User: The target is a TF-B3 domain-containing protein from Salicaceae.

Target sequence: MAEELINKILTRTDLENRLAYPTQSLGAFPLLSQGHNSVRFDARDTLGKVWNLKISTRAQGHPKPAITGEWLSLVQEKGLRVGDRIVLTREVDEDDEVSYEIRTEHMIFNVWAPVQ

Starting binder sequence: SRARLLRQYLRAQKAQLARLKSEFLRRRAEARRRGEGGELSASERREARFLQRMKRRIAAYEAAHQ

Predicted complex (target, then binder):
Amino acid sequence: MAEELINKILTRTDLENRLAYPTQSLGAFPLLSQGHNSVRFDARDTLGKVWNLKISTRAQGHPKPAITGEWLSLVQEKGLRVGDRIVLTREVDEDDEVSYEIRTEHMIFNVWAPVQ
Amino acid sequence: SRARLLRQYLRAQKAQLARLKSEFLRRRAEARRRGEGGELSASERREARFLQRMKRRIAAYEAAHQ
Repeated sequence: MAEELINKILTRTDLENRLAYPTQSLGAFPLLSQGHNSVRFDARDTLGKVWNLKISTRAQGHPKPAITGEWLSLVQEKGLRVGDRIVLTREVDEDDEVSYEIRTEHMIFNVWAPVQ
Repeated sequence: SRARLLRQYLRAQKAQLARLKSEFLRRRAEARRRGEGGELSASERREARFLQRMKRRIAAYEAAHQ
């Protein structure tokens, strides 16, 4: 079964700078606690396009994990707006290989509609 | 309207599913003609799972928006 790493409503900062990543999901990227400041990963959208993303955290102080890489390109291509929803999931297959999927939904008249 | 946007989304998703499924089946048919039609590779299994998730998602949206 897939694990939800992110399920959140997008803010202006998410759309203009970086996607804030919830600290409770940091366990999905153990290298970040082992001295690495960032990890690259590929996420596949609902049409099958692959987006190379990067998760980063601070070297000092309170961690503020964030997703960058191709994130802003994804925002532009999908036409995401403040108030839209983003969901990132993680799955481990029977070959022990990890895959990530990303999907988005527009808020339209108080009802969610999926984004291509 | 909301209904129109959902119909557009589902049409695009179904078209892409058909394209990816056709490509997958074509590659399998080619492998069989070369005598290589055995078990799916790891990458083929991953693609099959993606196609199944895509199919399930389409069905879930259709059921929720009847």

Model: Nothing here is measured in a lab; every structure and every effect is a computed prediction.

User: How would binding shift if the binder took on p.Leu5Ile/p.Leu6Lys/p.Glu47Lys?

Model: It would likely weaken sharply, so the starting design remains the current lead. There, Leu5 and Leu6 rest against target Ile108 and Pro114, and Glu47 forms a salt bridge with target Arg44. The candidate has no reliable pose, but the lysines may spoil a nonpolar contact and repel that arginine.

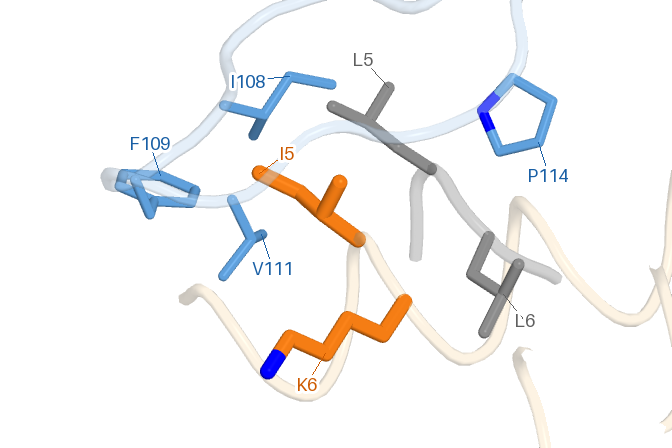
Edits p.Leu5Ile/p.Leu6Lys near target Ile108 and Pro114, with old side chains gray, new ones orange and target residues blue. These views use one predicted model apiece and draw its polar contacts as dashes; a bond that most other predictions lack is treated as absent in the text.

User: Is p.Tyr9Phe/p.Gln13Trp/p.Phe50Gln likely to gain or lose affinity?

Model: Likely to lose a great deal. Binder Tyr9 lies along target Pro114 to Gln116, Gln13 hydrogen-bonds to target Thr46 and Gln116, and Phe50 covers target Arg44 and Gly48. With all three changed, placement becomes uncertain, and no single edit can be blamed.

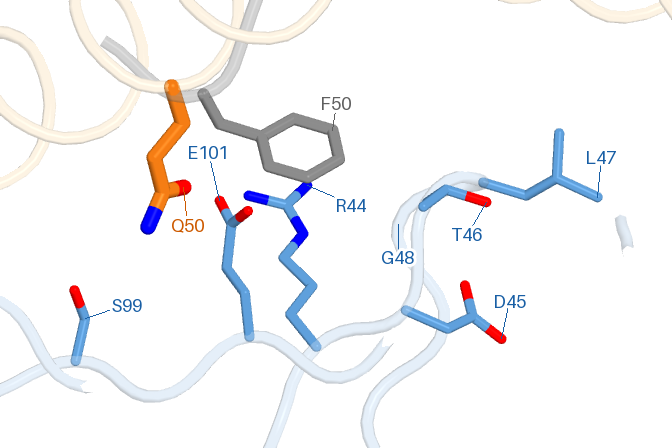
Edit p.Phe50Gln, overlaid on the earlier pose, beside target Arg44 and Gly48.

User: Is p.Arg2Glu/p.Lys21Glu/p.Phe50Trp likely to make the binder stickier?

Model: No, likely far less sticky, with no dependable pose. Binder Arg2 meets target Val111, while Lys21 has no steady partner. Tryptophan may be too bulky beside target Arg44 and Gly48, or the added negative charge may suit this acidic site poorly.

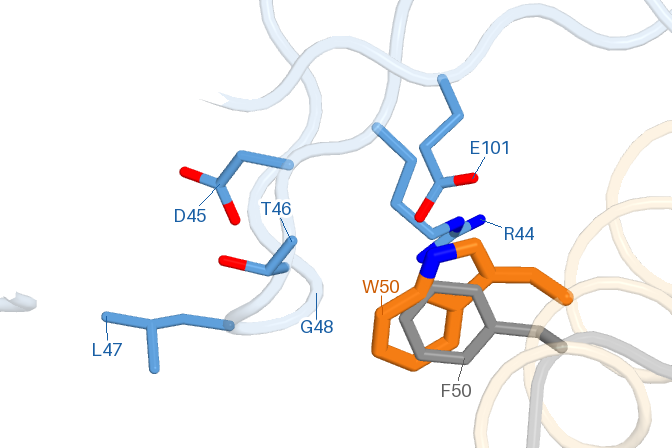
Edit p.Phe50Trp near target Arg44, Gly48 and Glu101.

User: How would binding shift with p.Arg11Leu/p.Gln13Lys/p.Ala42Glu?

Model: It would probably weaken greatly, and the pose is unresolved. Binder Arg11 makes no lasting contact, and Ala42 only grazes target Asp95. Glutamate could repel that aspartate, while lysine, which cannot accept hydrogen bonds, may replace Gln13 poorly beside target Thr46 and Gln116.

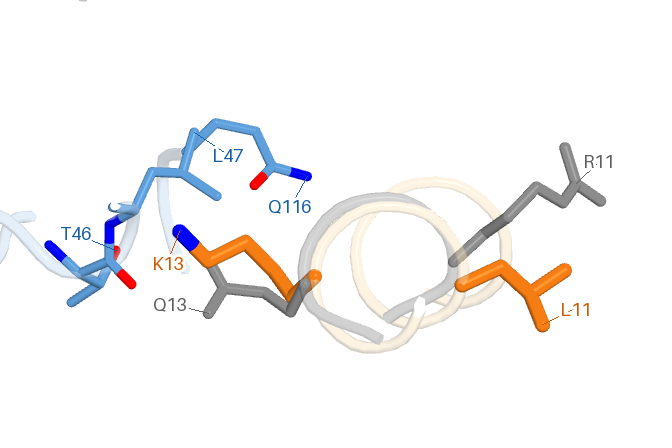
Edits p.Arg11Leu/p.Gln13Lys, overlaid on the earlier pose, with target Thr46 and Gln116.

User: Assess whether p.Leu6Val/p.Gln16Ala gains or loses affinity.

Model: Likely to gain, and it becomes the current lead. Val6 gives up leucine's contact with target Pro114. Ala16 still touches target Leu47 but loses the hydrogen bond to its backbone, and binder Ala12 now reaches target Gln116. Smaller side chains may let the first helix settle differently.

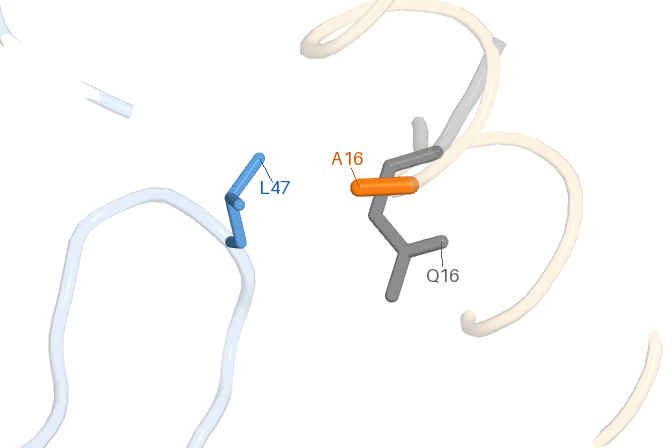
Edit p.Gln16Ala beside target Leu47.

User: Does p.Ala16Gln make the current lead stickier?

Model: No, likely much less sticky. Alanine's contact with target Leu47 gives way to an uncertain pose. This lone edit shows that alanine is favored in this background, perhaps because it needs less room.

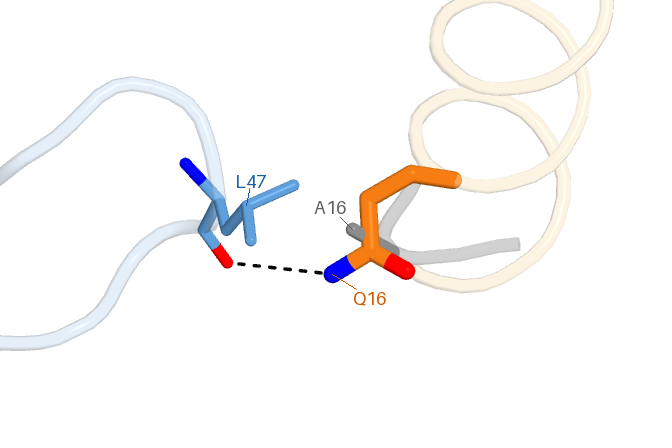
Edit p.Ala16Gln beside target Leu47.

User: What would p.Arg4Glu/p.Ala16Gln do to binding?

Model: It would likely weaken markedly, leaving no clear placement. Binder Arg4 has no regular target partner, and replacing Ala16 against target Leu47 may be enough to explain the loss.

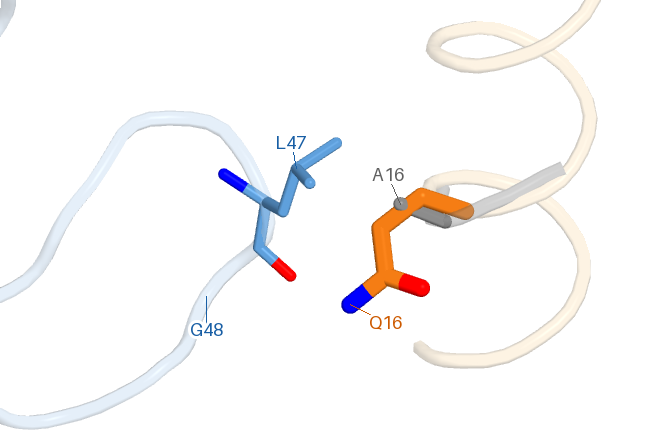
Edit p.Ala16Gln, overlaid on the earlier pose, near target Leu47 and Gly48.

User: Does p.Leu5Val/p.Ala16Gln gain or lose affinity?

Model: It likely loses heavily. Valine shortens the side chain that meets target Ile108, and this does not compensate for glutamine beside target Leu47. No trustworthy pose emerges.

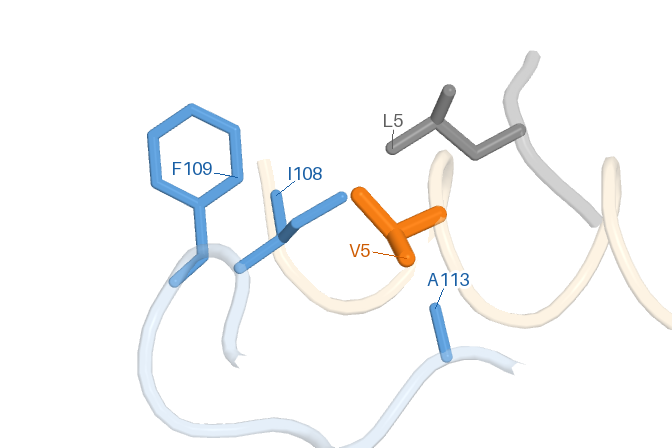
Edit p.Leu5Val near target Ile108 and Ala113.

User: Is p.Ala12Gly/p.Phe50Gly likely to be stickier?

Model: No, likely far less sticky, with no settled pose. Binder Ala12 touches target Gln116, and Phe50 spans target Arg44, Gly48 and Glu101. Glycine removes both side chains and may also loosen both helices.

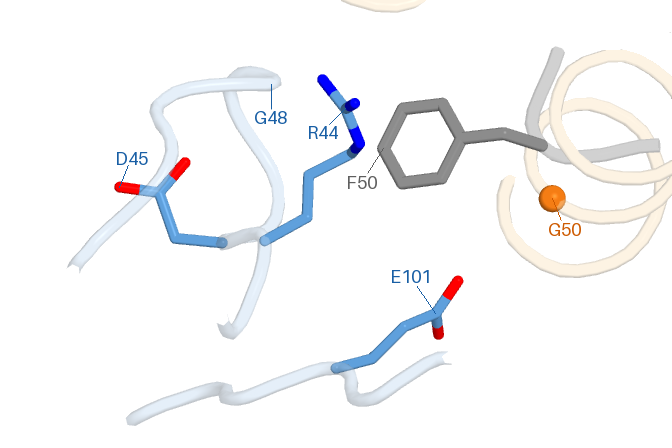
Edit p.Phe50Gly near target Arg44, Gly48 and Glu101.

User: How would binding respond to p.Arg2Glu/p.Arg45Lys?

Model: It would likely weaken. Glu2 rests against target Val111, which arginine only brushes in the current lead, but Lys45 loses the salt bridge to target Asp95. Lysine's shorter reach may matter, though the two edits' effects cannot be separated.

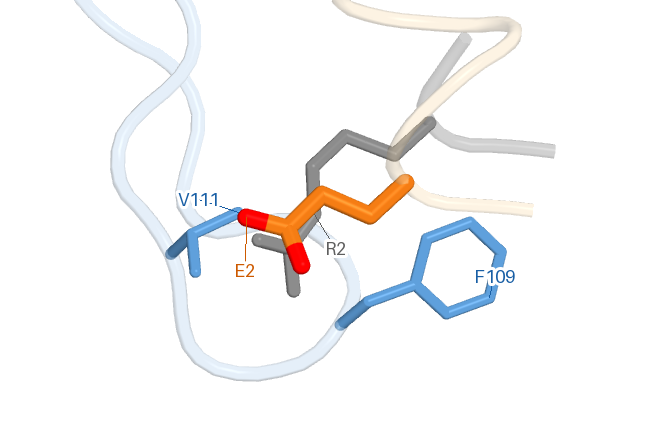
Edit p.Arg2Glu near target Phe109 and Val111.

User: Assess the affinity of p.Leu20Glu/p.Arg57Val.

Model: It is expected to fall steeply, and the pose is unreliable. Binder Leu20 skims target Arg44, Leu47 and Gly48, while Arg57 pairs with target Glu101. Valine cannot keep that salt bridge, and glutamate may sit badly beside the target's leucine.

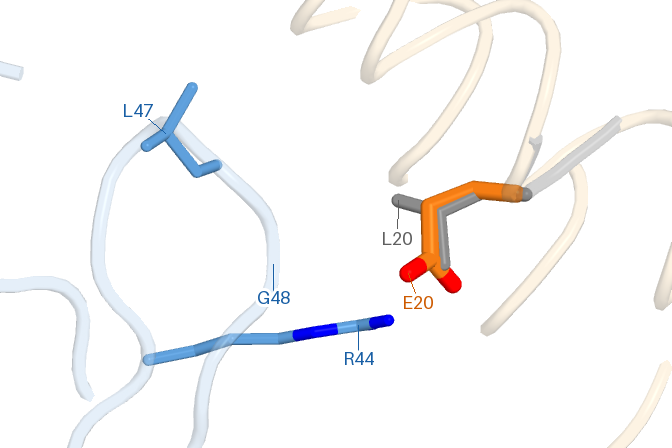
Edit p.Leu20Glu, overlaid on the earlier pose, near target Arg44, Leu47 and Gly48.

User: Would p.Leu5Val/p.Leu10Tyr/p.Ala16Gln make the binder stickier?

Model: Yes, likely stickier, and it becomes the current lead. Position 5 moves from target Ile108 to Ala113, and binder Gln16, Arg2 and Gln13 gain hydrogen bonds to the target backbone at Leu47, Trp112 and Thr46, respectively. Binder Arg45 gains a salt bridge to target Glu97. In exchange, the binder loses Ala12's contact with target Gln116, Gln13's earlier bond to target Thr46, and Glu47's salt bridge to target Arg44.

Only Tyr10 separates this candidate from p.Leu5Val/p.Ala16Gln, so it makes the difference here. Like the leucine it replaces, it has no steady target contact, so its effect is presumably indirect.

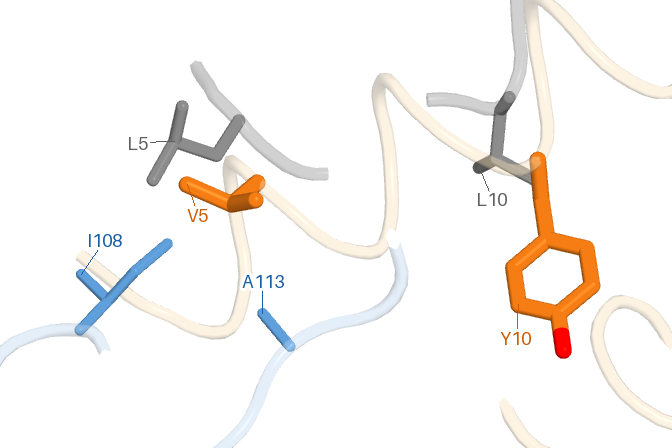
Edits p.Leu5Val/p.Leu10Tyr with target Ile108 and Ala113.

User: How would binding shift with p.Arg49Glu?

Model: It would probably weaken drastically. Binder Arg49 forms a salt bridge with target Asp93, whereas the glutamate candidate cannot be placed reliably. Repulsion from target Asp93 and Glu94 is a plausible cause.

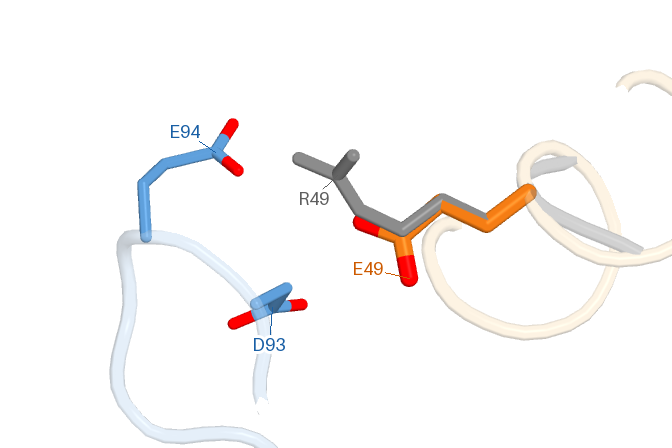
Edit p.Arg49Glu, overlaid on the earlier pose, near target Asp93 and Glu94.

User: Is p.Arg49Asn likely to gain or lose affinity?

Model: Likely to gain, making it the current lead. Asn49 replaces the salt bridge to target Asp93 with a hydrogen bond, and binder Arg46 gains contact with target Glu97. The position apparently needs no positive charge: a compact, neutral donor can engage the aspartate without repelling it.

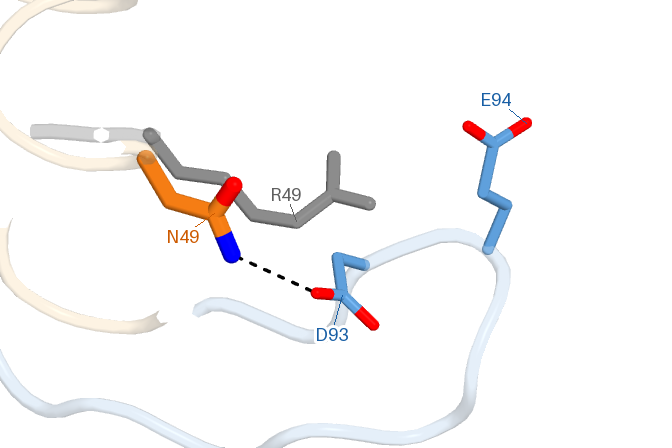
Edit p.Arg49Asn near target Asp93 and Glu94.

User: Does p.Arg2Glu/p.Asn49Arg make it stickier?

Model: No, likely much less sticky. Glu2 stays against target Val111 but loses arginine's hydrogen bond to the backbone of target Trp112. Arg49 pairs with target Asp93 and Glu94, and binder Arg53 with target Glu91, while binder Arg46 leaves target Glu97. Undoing the asparagine edit probably explains part of the loss, despite the added salt bridges.

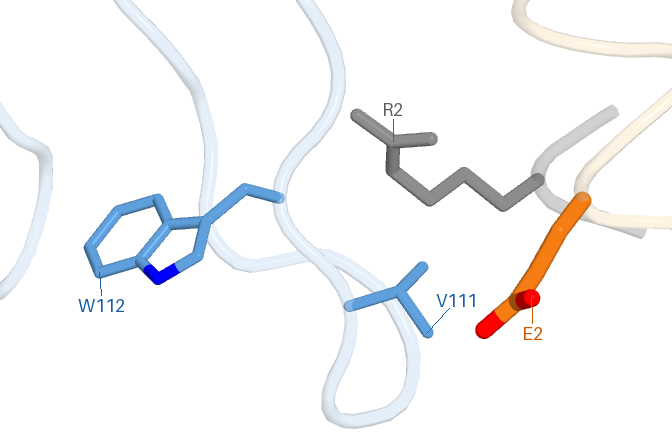
Edit p.Arg2Glu near target Val111 and Trp112.

User: How would binding change with p.Tyr9His/p.Phe50Asp?

Model: It would likely weaken severely, with no credible pose. Histidine offers less surface than tyrosine to target Pro114, Val115 and Gln116. Aspartate removes the ring lying over target Arg44, Thr46, Gly48 and Glu101, and may repel that glutamate.

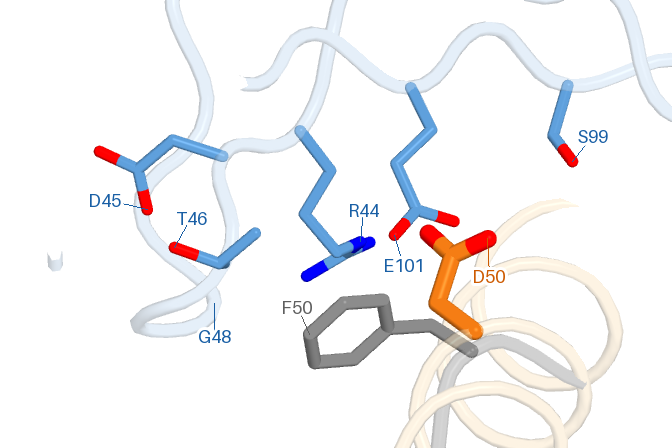
Edit p.Phe50Asp, overlaid on the earlier pose, near target Arg44 and Glu101.

User: Assess whether p.Tyr9Ser/p.Leu20Lys/p.Glu47Gln gains or loses affinity.

Model: Likely a large loss, with placement uncertain. Serine lacks the ring that lines target Pro114 to Gln116. Binder Leu20 lightly touches target Leu47 and Gly48, and Glu47 leans on target Arg44, so making these positions more positive may also be unfavorable near that arginine.

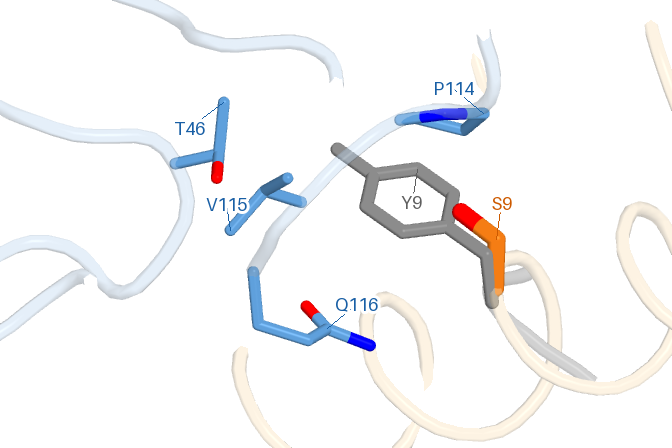
Edit p.Tyr9Ser, overlaid on the earlier pose, near target Pro114, Val115 and Gln116.

User: Which candidate ranks best overall?

Model: The one carrying p.Leu5Val/p.Leu6Val/p.Leu10Tyr/p.Arg49Asn, with position 16 back at glutamine. It is predicted to bind far better than the start, with a confidently modelled interface.

Final binder sequence: SRARVVRQYYRAQKAQLARLKSEFLRRRAEARRRGEGGELSASERREANFLQRMKRRIAAYEAAHQ

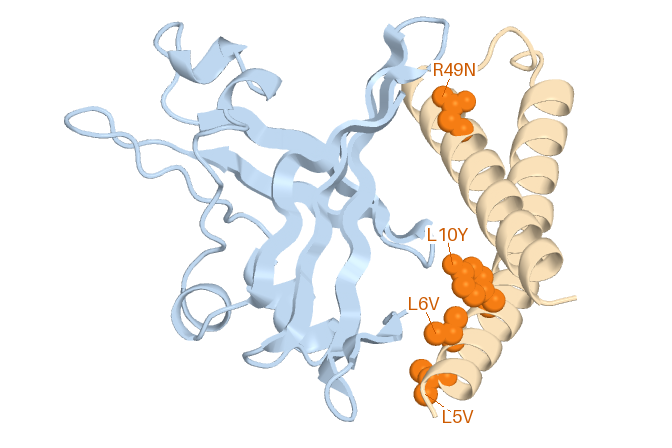
The final complex, with the target pale blue, the binder pale orange and side chains that differ from the start as orange spheres.

User: What does this target want from a binder?

Model: On the first helix, the predictions favor Tyr9 along target Pro114 to Gln116, with Arg2, Gln13 and Gln16 hydrogen-bonding to the target backbone. Position 16 depends on context: with Val6, alanine is preferred until Tyr10 joins Val5.

On the second helix, they favor Phe50 over target Arg44 and Gly48, neutral Asn49 beside target Asp93, and arginines at 45, 46, 53 and 57 facing target Asp95, Glu97 and Glu101.

They disfavor glutamate at binder position 49. Candidates that replace Tyr9, Gln13 or Phe50, or put glutamate at position 2, also fare poorly, although that evidence comes only from combined edits.